# Reshaping a nanobody against archaeal ThiS

Our target was the thiamine biosynthesis protein ThiS from Archaea.

Target sequence: MRVLVGLVPERTEREVVLPDRATGLELLRVLGRAPDVHILTRGDTPVPLDTPLEDGERVRVISVVSGGLA

Starting nanobody, numbered sequentially along its chain: QVQLQESGGGLVQAGSSLRLACAATGSVFGIIFMGWYRQAPGKQRGMVAIIDRSGYTLYADSVKGRFTISRDNAKNTVYLQMNSLKPEDTATYYCHALHRGDGSDDLDYEHYWGQGTQVTVSS

Predicted structure:
């Protein structure tokens, strides 16, 4: 399946190919992003990372840590 | 233009309870959801609990069944009730708000953070 992923704060969108019945955990793994510091949303609603994604849907991955500070 | 003020941290023994509060002021109507993150020394800041505008909640697995997030819409305040505290819960707890940005881009979000409140759980 394919999902459209909005990345924050990067403000970019990517199409990501995932296995059928993939969840947000698989999405974050493919993106190389740690689950503890990212929020997955559908619109304005946070989504549990173990929720199956749907083919063709749009989600956002929001980083909650600053990328500019060490 | 949001200020977050945490309160309720402290030093307690294992098995005790604490209740954290986070009051939001400023442009509060643009807040999409609020939550709590924690950071122990040498660890990355990690999600504890999130609550959205409708009252939908998410929890980290490590706190499910022990912590409860709630909100008081009249006071623009979120609470974290922490029960059955363990030494592993020792951290600085930060209030977080995700706010919709002013731009036309639907990826325009702003993060706001409190200054943090220390929770220390002794064995």
């Amino acid at each position: 399946m394919r999902v459209l992923v909005g990345l924050v704060p990067e403000r970019t969108e990517r199409e990501v190919v995932l296995p059928d019945r993939a969840t947000g955990l698989e999405l974050l793994r493919v993106l190389g992003r740690a689950p503890d510091v990212h929020i997955l949303t559908r619109g304005d609603t946070p989504v549990p990372l173990d929720t199956p994604l749907e083919d063709g849907e749009r989600v956002r991955v929001i980083s909650v840590v600053s990328g500019g500070l060490a | 233009q949001v200020q977050l003020q945490e309160s309720g941290g402290g030093l307690v023994q294992a098995g005790s309870s604490l209740r954290l509060a986070c009051a939001a002021t400023g442009s509060v109507f643009g807040i999409i959801f609020m939550g709590w993150y924690r950071q122990a020394p040498g660890k990355q800041r990690g999600m504890v609990a999130i609550i959205d505008r409708s009252g939908y909640t998410l929890y980290a697995d490590s706190v499910k069944g022990r912590f409860t997030i709630s909100r008081d819409n009249a006071k623009n305040t979120v609470y974290l009730q922490m029960n059955s505290l363990k030494p592993e819960d020792t951290a600085t707890y930060y209030c977080h708000a995700l706010h919709r940005g002013d731009g036309s881009d639907d990826l325009d979000y702003e993060h706001y953070w409190g200054q943090g409140t220390q929770v220390t759980v002794s064995s």

Every structure here was computed, and every verdict on binding is a prediction from a modelled interface rather than a measurement.

## 1. Asp52→Glu + Tyr56→Gly

Applied to this binder, Asp52→Glu + Tyr56→Gly was predicted to be neutral for binding. Both swaps sat in CDR2. The longer glutamate kept the contact with target Pro46 and also reached Thr45, while glycine gave up the tyrosine's faint touch on Pro46 and Pro48. Binder Leu58 lost some packing, and binder Asp108 met target Arg11. Perhaps these changes cancelled out. The starting design remained the baseline.

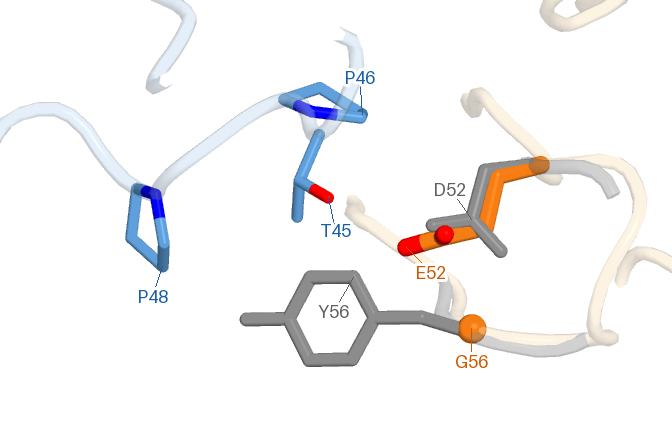
Asp52→Glu + Tyr56→Gly beside target Thr45, Pro46 and Pro48, with old side chains in gray, new ones in orange and target residues in blue. Dashes in these pictures mark polar contacts in a single prediction; some don't hold up in repeat predictions, and the text doesn't count them.

## 2. Phe33→Ile

Phe33→Ile, in the binder's CDR1, was expected to raise affinity. Phenylalanine had lain against target Ile39, Thr41 and Pro46, and isoleucine kept only Pro46. Binder Ile50 also left target Ile39, while binder His96 reached target Val64. So a better prediction came with less local contact. One reading is that a compact, branched side chain let the surfaces settle together more easily. This mutant became the baseline.

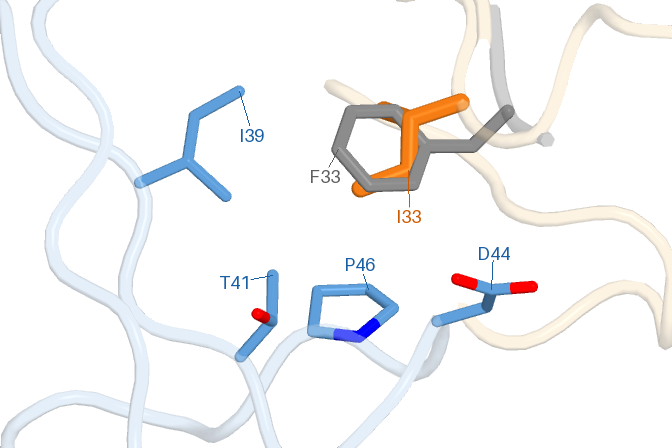
Phe33→Ile with target Ile39, Thr41, Asp44 and Pro46.

## 3. Ile32→Asn

Against the target, the Ile32→Asn form was predicted to perform on a par with the baseline. This CDR1 isoleucine had rested against target Asp44, which asparagine only grazed. Binder Ile50 regained target Ile39, and binder Tyr109 lost its packing against target Arg60. A hydrocarbon beside a carboxylate may have offered little to lose. The swap was not kept.

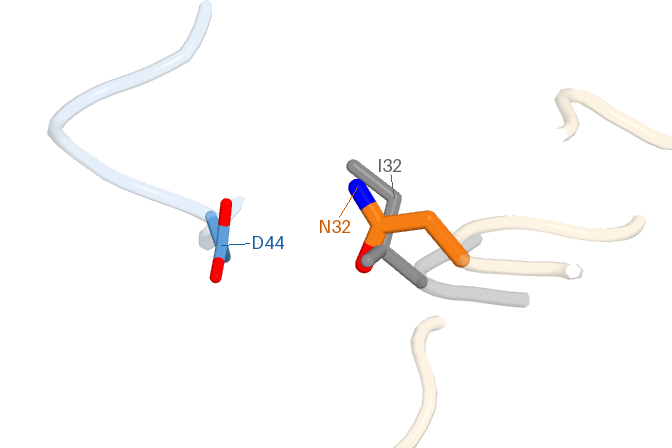
Ile32→Asn beside target Asp44.

## 4. Leu58→Met

Relative to the baseline, Leu58→Met was likely neutral for binding. In CDR2, leucine had covered target Pro46, Val47 and Pro48. Methionine, also nonpolar but more flexible, held Val47 and Pro48 and let go of Pro46. Full coverage of this stretch seemed unnecessary, and leucine stayed.

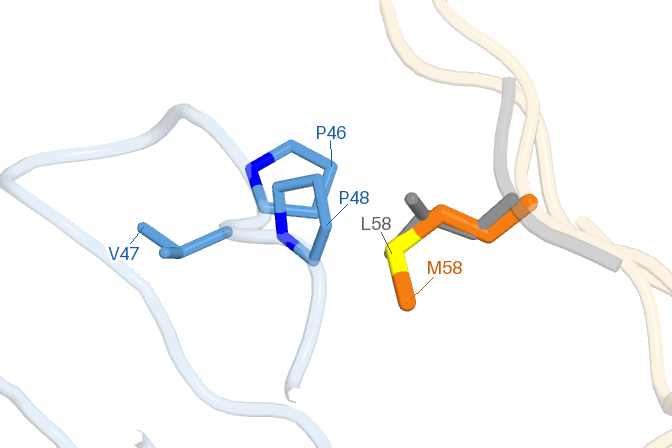
Leu58→Met alongside target Pro46, Val47 and Pro48.

## 5. Asp108→Glu

Against the baseline, Asp108→Glu likely tied on binding. The CDR3 aspartate had leaned on target Arg11, and glutamate hardly reached it. You might expect a longer acid to find that positive charge, but no salt bridge appeared. The baseline was unchanged.

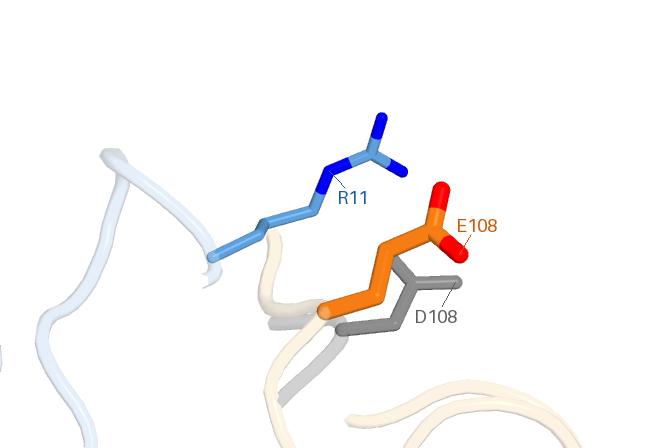
Asp108→Glu near target Arg11.

## 6. Ile33→Trp + Asp105→Trp

With Ile33→Trp + Asp105→Trp, the binder's predicted affinity fell. Ile33 had touched target Pro46, and Asp105 in CDR3 had been in marginal contact with target Arg11. The mutant could not be placed reliably on the target, so we had no new contacts to read. Tryptophan might have crowded either site, and a negative charge near the arginine was gone too. We could not separate these effects, and neither swap was kept.

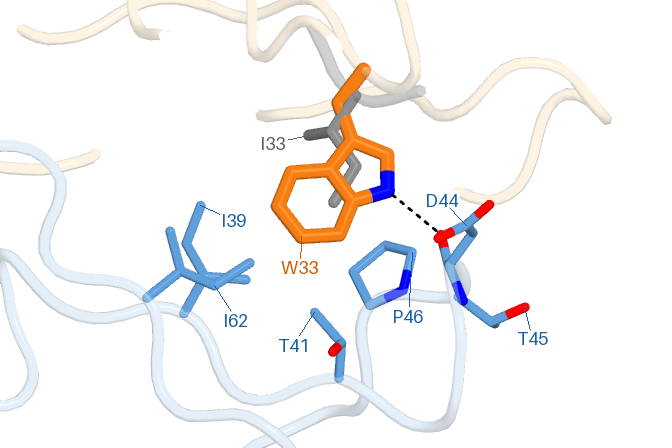
Ile33→Trp among target Ile39, Thr41, Asp44, Pro46 and Ile62.

## 7. Asp106→Glu + Tyr109→Ile

Applied together in CDR3, Asp106→Glu + Tyr109→Ile were predicted to be neutral for binding. Glutamate kept the backbone hydrogen bond to target Arg60 but lost the salt bridge. Isoleucine held target Val8, giving up the tyrosine's contact with Ile62 and its packing and hydrogen bond with Arg60. Binder Arg100 also came near that like-charged arginine. The contacts did not explain why all this cost so little. The baseline stood.

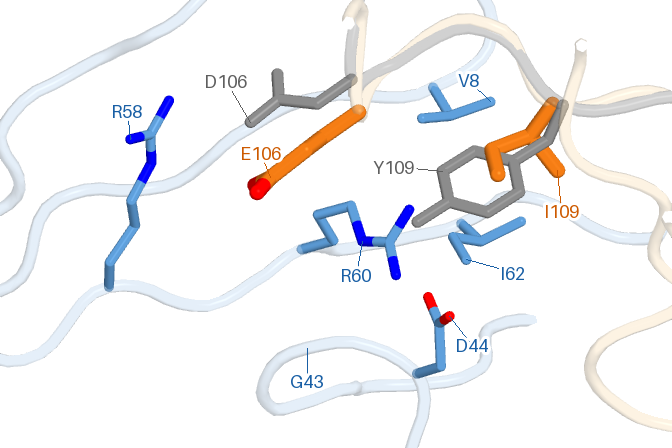
Asp106→Glu + Tyr109→Ile with target Val8, Arg58, Arg60 and Ile62.

## 8. Ile33→Gly + Leu58→Gly

Ile33→Gly + Leu58→Gly in the binder was expected to lower affinity sharply. Both original side chains had met target Pro46, with Leu58 extending over Val47 and Pro48. No trustworthy binding arrangement emerged for the mutant. Glycine removes nonpolar surface and loosens the backbone, and either effect could have mattered at either position. We kept the baseline.

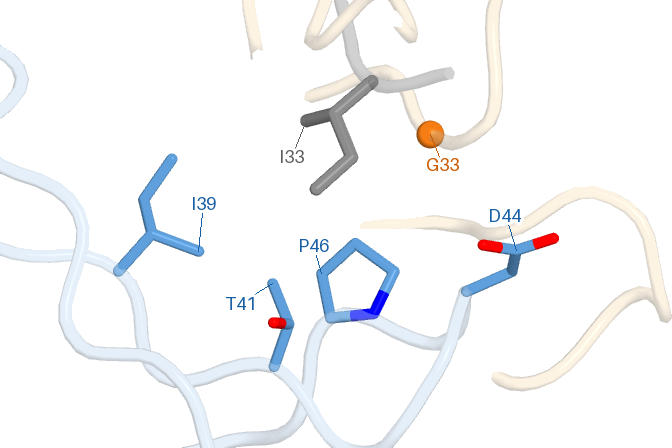
Ile33→Gly near target Ile39, Thr41, Asp44 and Pro46.

## 9. Ile32→Thr + Leu58→Val

In the models, the Ile32→Thr + Leu58→Val form performed about as well as the baseline. Threonine made no lasting contact in place of the one with target Asp44, but the short valine still spanned target Pro46, Val47 and Pro48. Among other shifts, binder Lys64 formed a salt bridge with target Asp50. Position 32 again looked forgiving, and neither swap was carried forward.

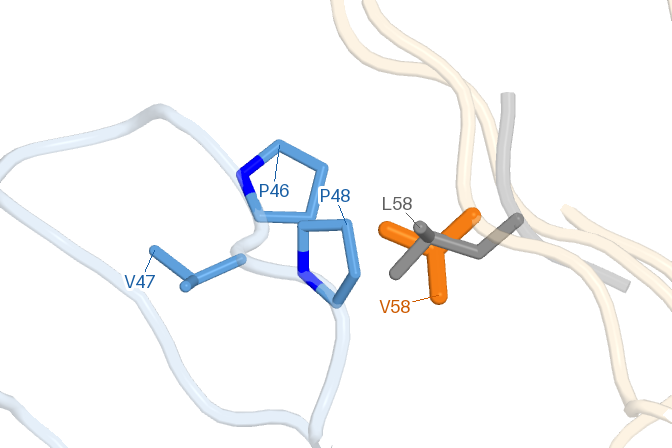
Leu58→Val beside target Pro46, Val47 and Pro48.

## 10. Leu58→Asn + Asp108→Ser

Compared with the baseline, Leu58→Asn + Asp108→Ser was likely neutral for binding. Asparagine traded the leucine's nonpolar contacts for a hydrogen bond to the backbone of target Val47. Serine only brushed target Arg11, where aspartate had rested against it. Position 58 apparently could use this loop's backbone as well as its side chains. The baseline remained.

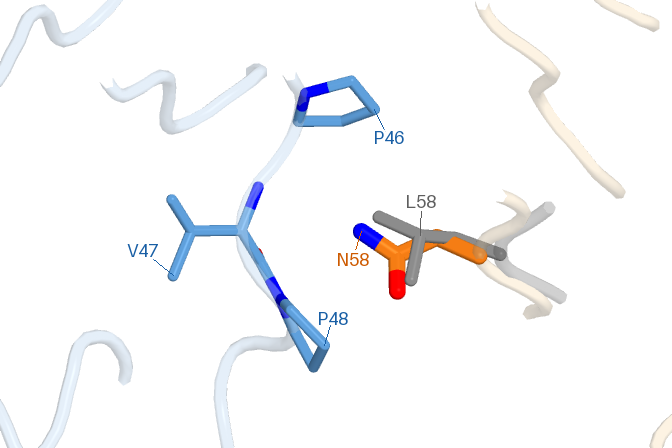
Leu58→Asn next to target Pro46, Val47 and Pro48.

## 11. Ile33→Tyr

Against the baseline, Ile33→Tyr likely lost on binding. Isoleucine had sat against target Pro46, whereas the tyrosine mutant had no dependable placement. This time the swap came alone, so position 33 was responsible. Recall that isoleucine had also beaten phenylalanine. An aromatic ring may be too bulky here, and a hydroxyl could be costly to bury. Isoleucine stayed.

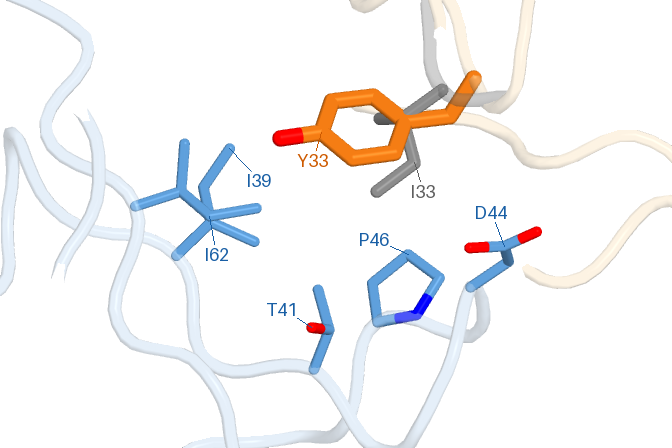
Ile33→Tyr among target Ile39, Thr41, Asp44, Pro46 and Ile62.

## 12. Ile33→Met + Leu107→Arg

With Ile33→Met + Leu107→Arg, modelled affinity dropped. Ile33 had contacted target Pro46, while Leu107 in CDR3 had nestled among target Gly6, Val8, Arg11, Thr12 and Arg60. The mutant's position on the target was again uncertain. A new positive charge between two arginines could be repelled, but the flexible methionine might also have been responsible. Both swaps were set aside.

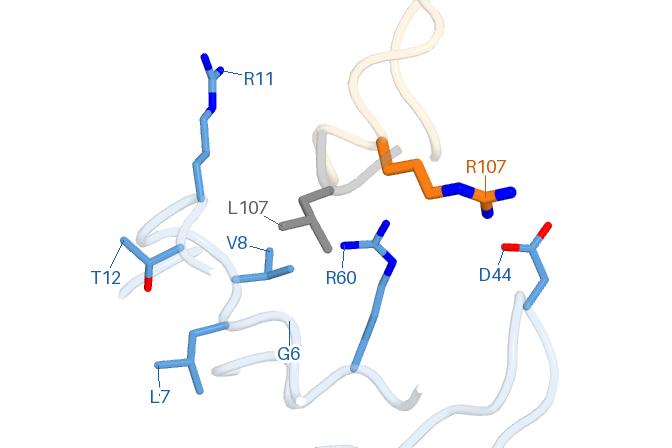
Leu107→Arg with target Gly6, Val8, Arg11, Thr12 and Arg60.

## 13. Tyr56→Leu + Leu107→Phe

Applied to the baseline, Tyr56→Leu + Leu107→Phe was predicted to benefit binding. Tyr56 had lain against target Pro46, and leucine merely skimmed Thr45 and Pro46. At 107, phenylalanine kept target Gly6 and Arg11 but lost Val8, Thr12 and Arg60. A flat ring can lie well over glycine and beside arginine, which may have helped. Still, the thinner contacts did not explain the gain, and neither swap could be credited alone. Both entered the baseline.

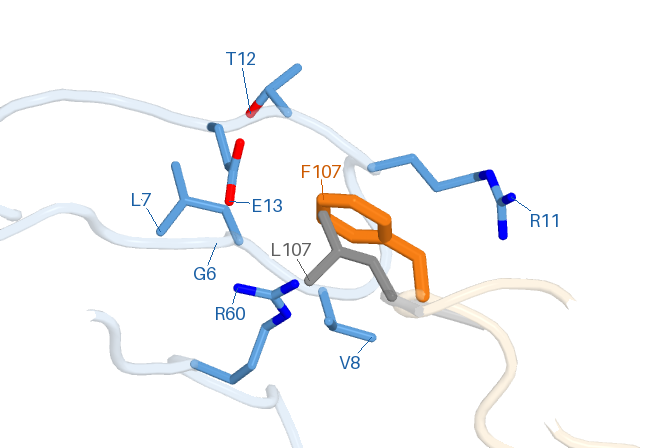
Leu107→Phe among target Gly6, Val8, Arg11, Thr12 and Arg60.

## 14. His111→Asn

His111→Asn, in the binder's CDR3, was expected to raise affinity. Like histidine, asparagine made a hydrogen bond to the backbone of target Ser63 and touched Val64. The differences lay elsewhere. Binder Trp113 gained a hydrogen bond to the Val64 backbone, binder Asp106 bridged to target Arg58, and binder Leu56 settled against target Pro46. The smaller amide may have allowed a closer fit while preserving its own bond. This mutant became the baseline.

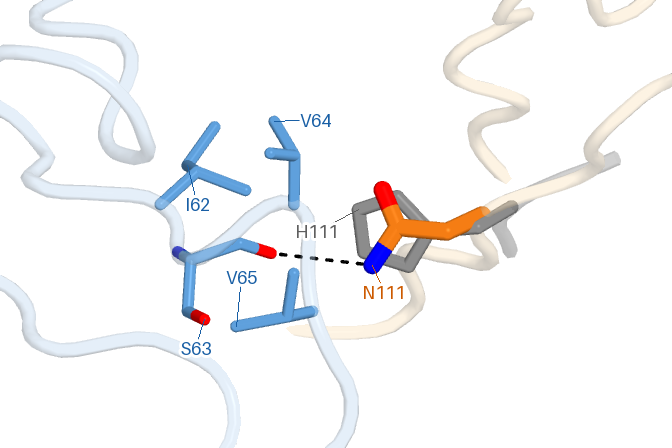
His111→Asn beside target Ile62, Ser63, Val64 and Val65.

## 15. Asp106→Pro

The Asp106→Pro form was predicted to match the baseline against the target. Proline gave up the salt bridges to target Arg58 and Arg60, yet the backbone hydrogen bond to Arg60 survived, presumably through the carbonyl, since proline has no backbone NH. Together with the earlier glutamate, this suggested that the salt bridges were dispensable. Aspartate was retained.

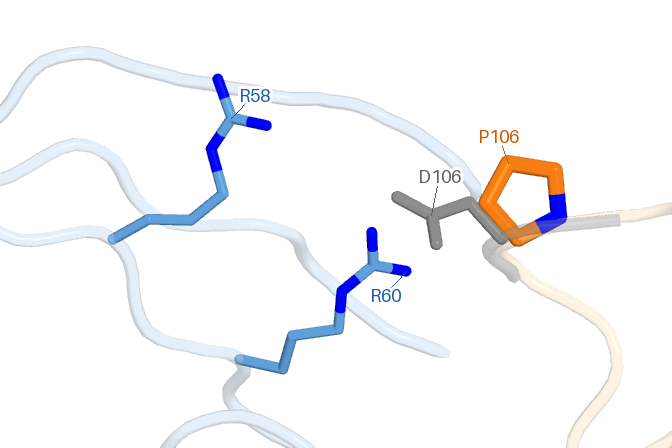
Asp106→Pro facing target Arg58 and Arg60.

## 16. Asp52→Leu

Relative to the baseline, Asp52→Leu was likely detrimental to binding. Leucine touched target Pro46 just as aspartate had, but binder Ile50 and Leu56 lost that proline, and binder Ile32 left target Asp44. New contacts with target Asp36, Ile39 and Pro48 apparently did not compensate. Since glutamate had been tolerated in the first mutant, an acidic or polar group may help arrange this part of CDR2. The swap was dropped.

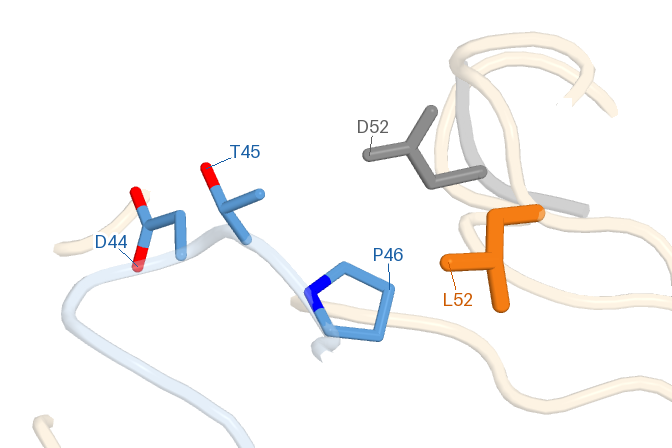
Asp52→Leu near target Asp44, Thr45 and Pro46.

## 17. Leu56→Val

Against the baseline, Leu56→Val likely tied on binding. The shorter side chain shifted from target Pro46 to Thr45, while binder Leu58 picked up target Val47 and binder Trp113 reached target Leu69. Either aliphatic residue seemed to suit this spot, and leucine stayed.

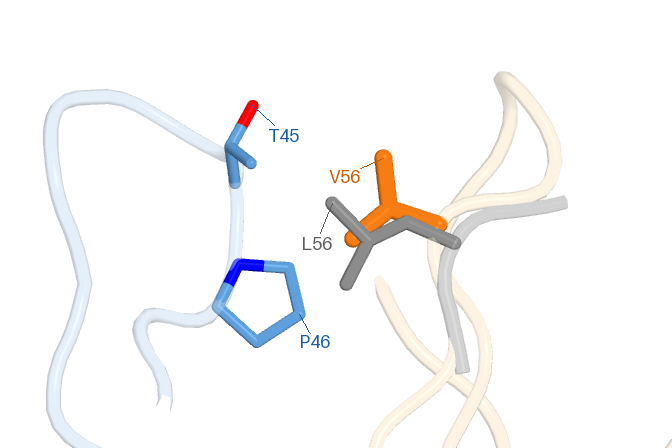
Leu56→Val beside target Thr45 and Pro46.

## The best design and what ThiS asks of a binder

The best design was mutant 14, carrying Phe33→Ile + Tyr56→Leu + Leu107→Phe + His111→Asn. It was predicted to bind far better than the starting nanobody, with moderate confidence in the modelled interface.

Final sequence: QVQLQESGGGLVQAGSSLRLACAATGSVFGIIIMGWYRQAPGKQRGMVAIIDRSGLTLYADSVKGRFTISRDNAKNTVYLQMNSLKPEDTATYYCHALHRGDGSDDFDYENYWGQGTQVTVSS

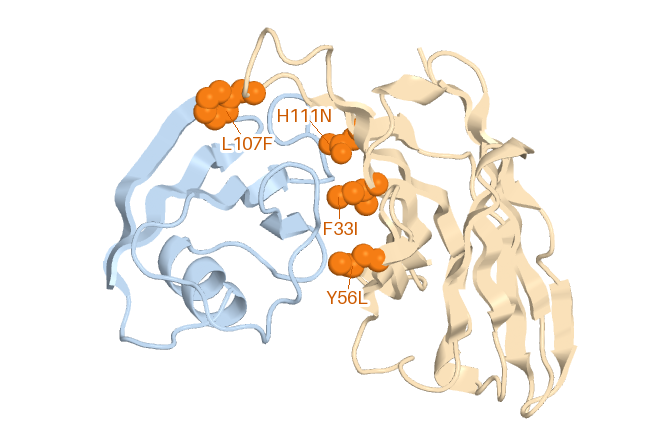
The whole final complex, with the target in pale blue, the binder in pale orange and side chains that differ from the start as orange spheres.

So what did the predictions favor? Around target Pro46, they favored a compact, branched isoleucine at binder position 33, which also touched target Ile39 in the final model. Binder Ile50, Asp52, Leu56 and Leu58 gathered around the same proline. Position 52 did best with an acid, 56 accepted leucine or valine, and 58 accepted aliphatic side chains or a hydrogen-bonding asparagine.

Along target Gly6, Arg11 and Thr12, they favored phenylalanine at binder 107, though only as tested with Leu56. At target Ser63 and Val64, they favored a small hydrogen-bonding amide at binder 111, with binder Tyr37, His96 and Trp113 surrounding the valine. Binder Asp106 and Tyr109 engaged target Arg60, but tolerated replacement in mutants that kept the backbone bond from 106. Binder positions 32 and 108 were permissive too.

The clearest things to avoid were an aromatic ring at binder 33 and leucine at 52. Glycines at both 33 and 58 fared especially poorly, while tryptophan at 105 and arginine at 107 remained suspect, each having been tried only alongside a swap at 33. Throughout, the predictions seemed to reward a good fit more than additional contacts.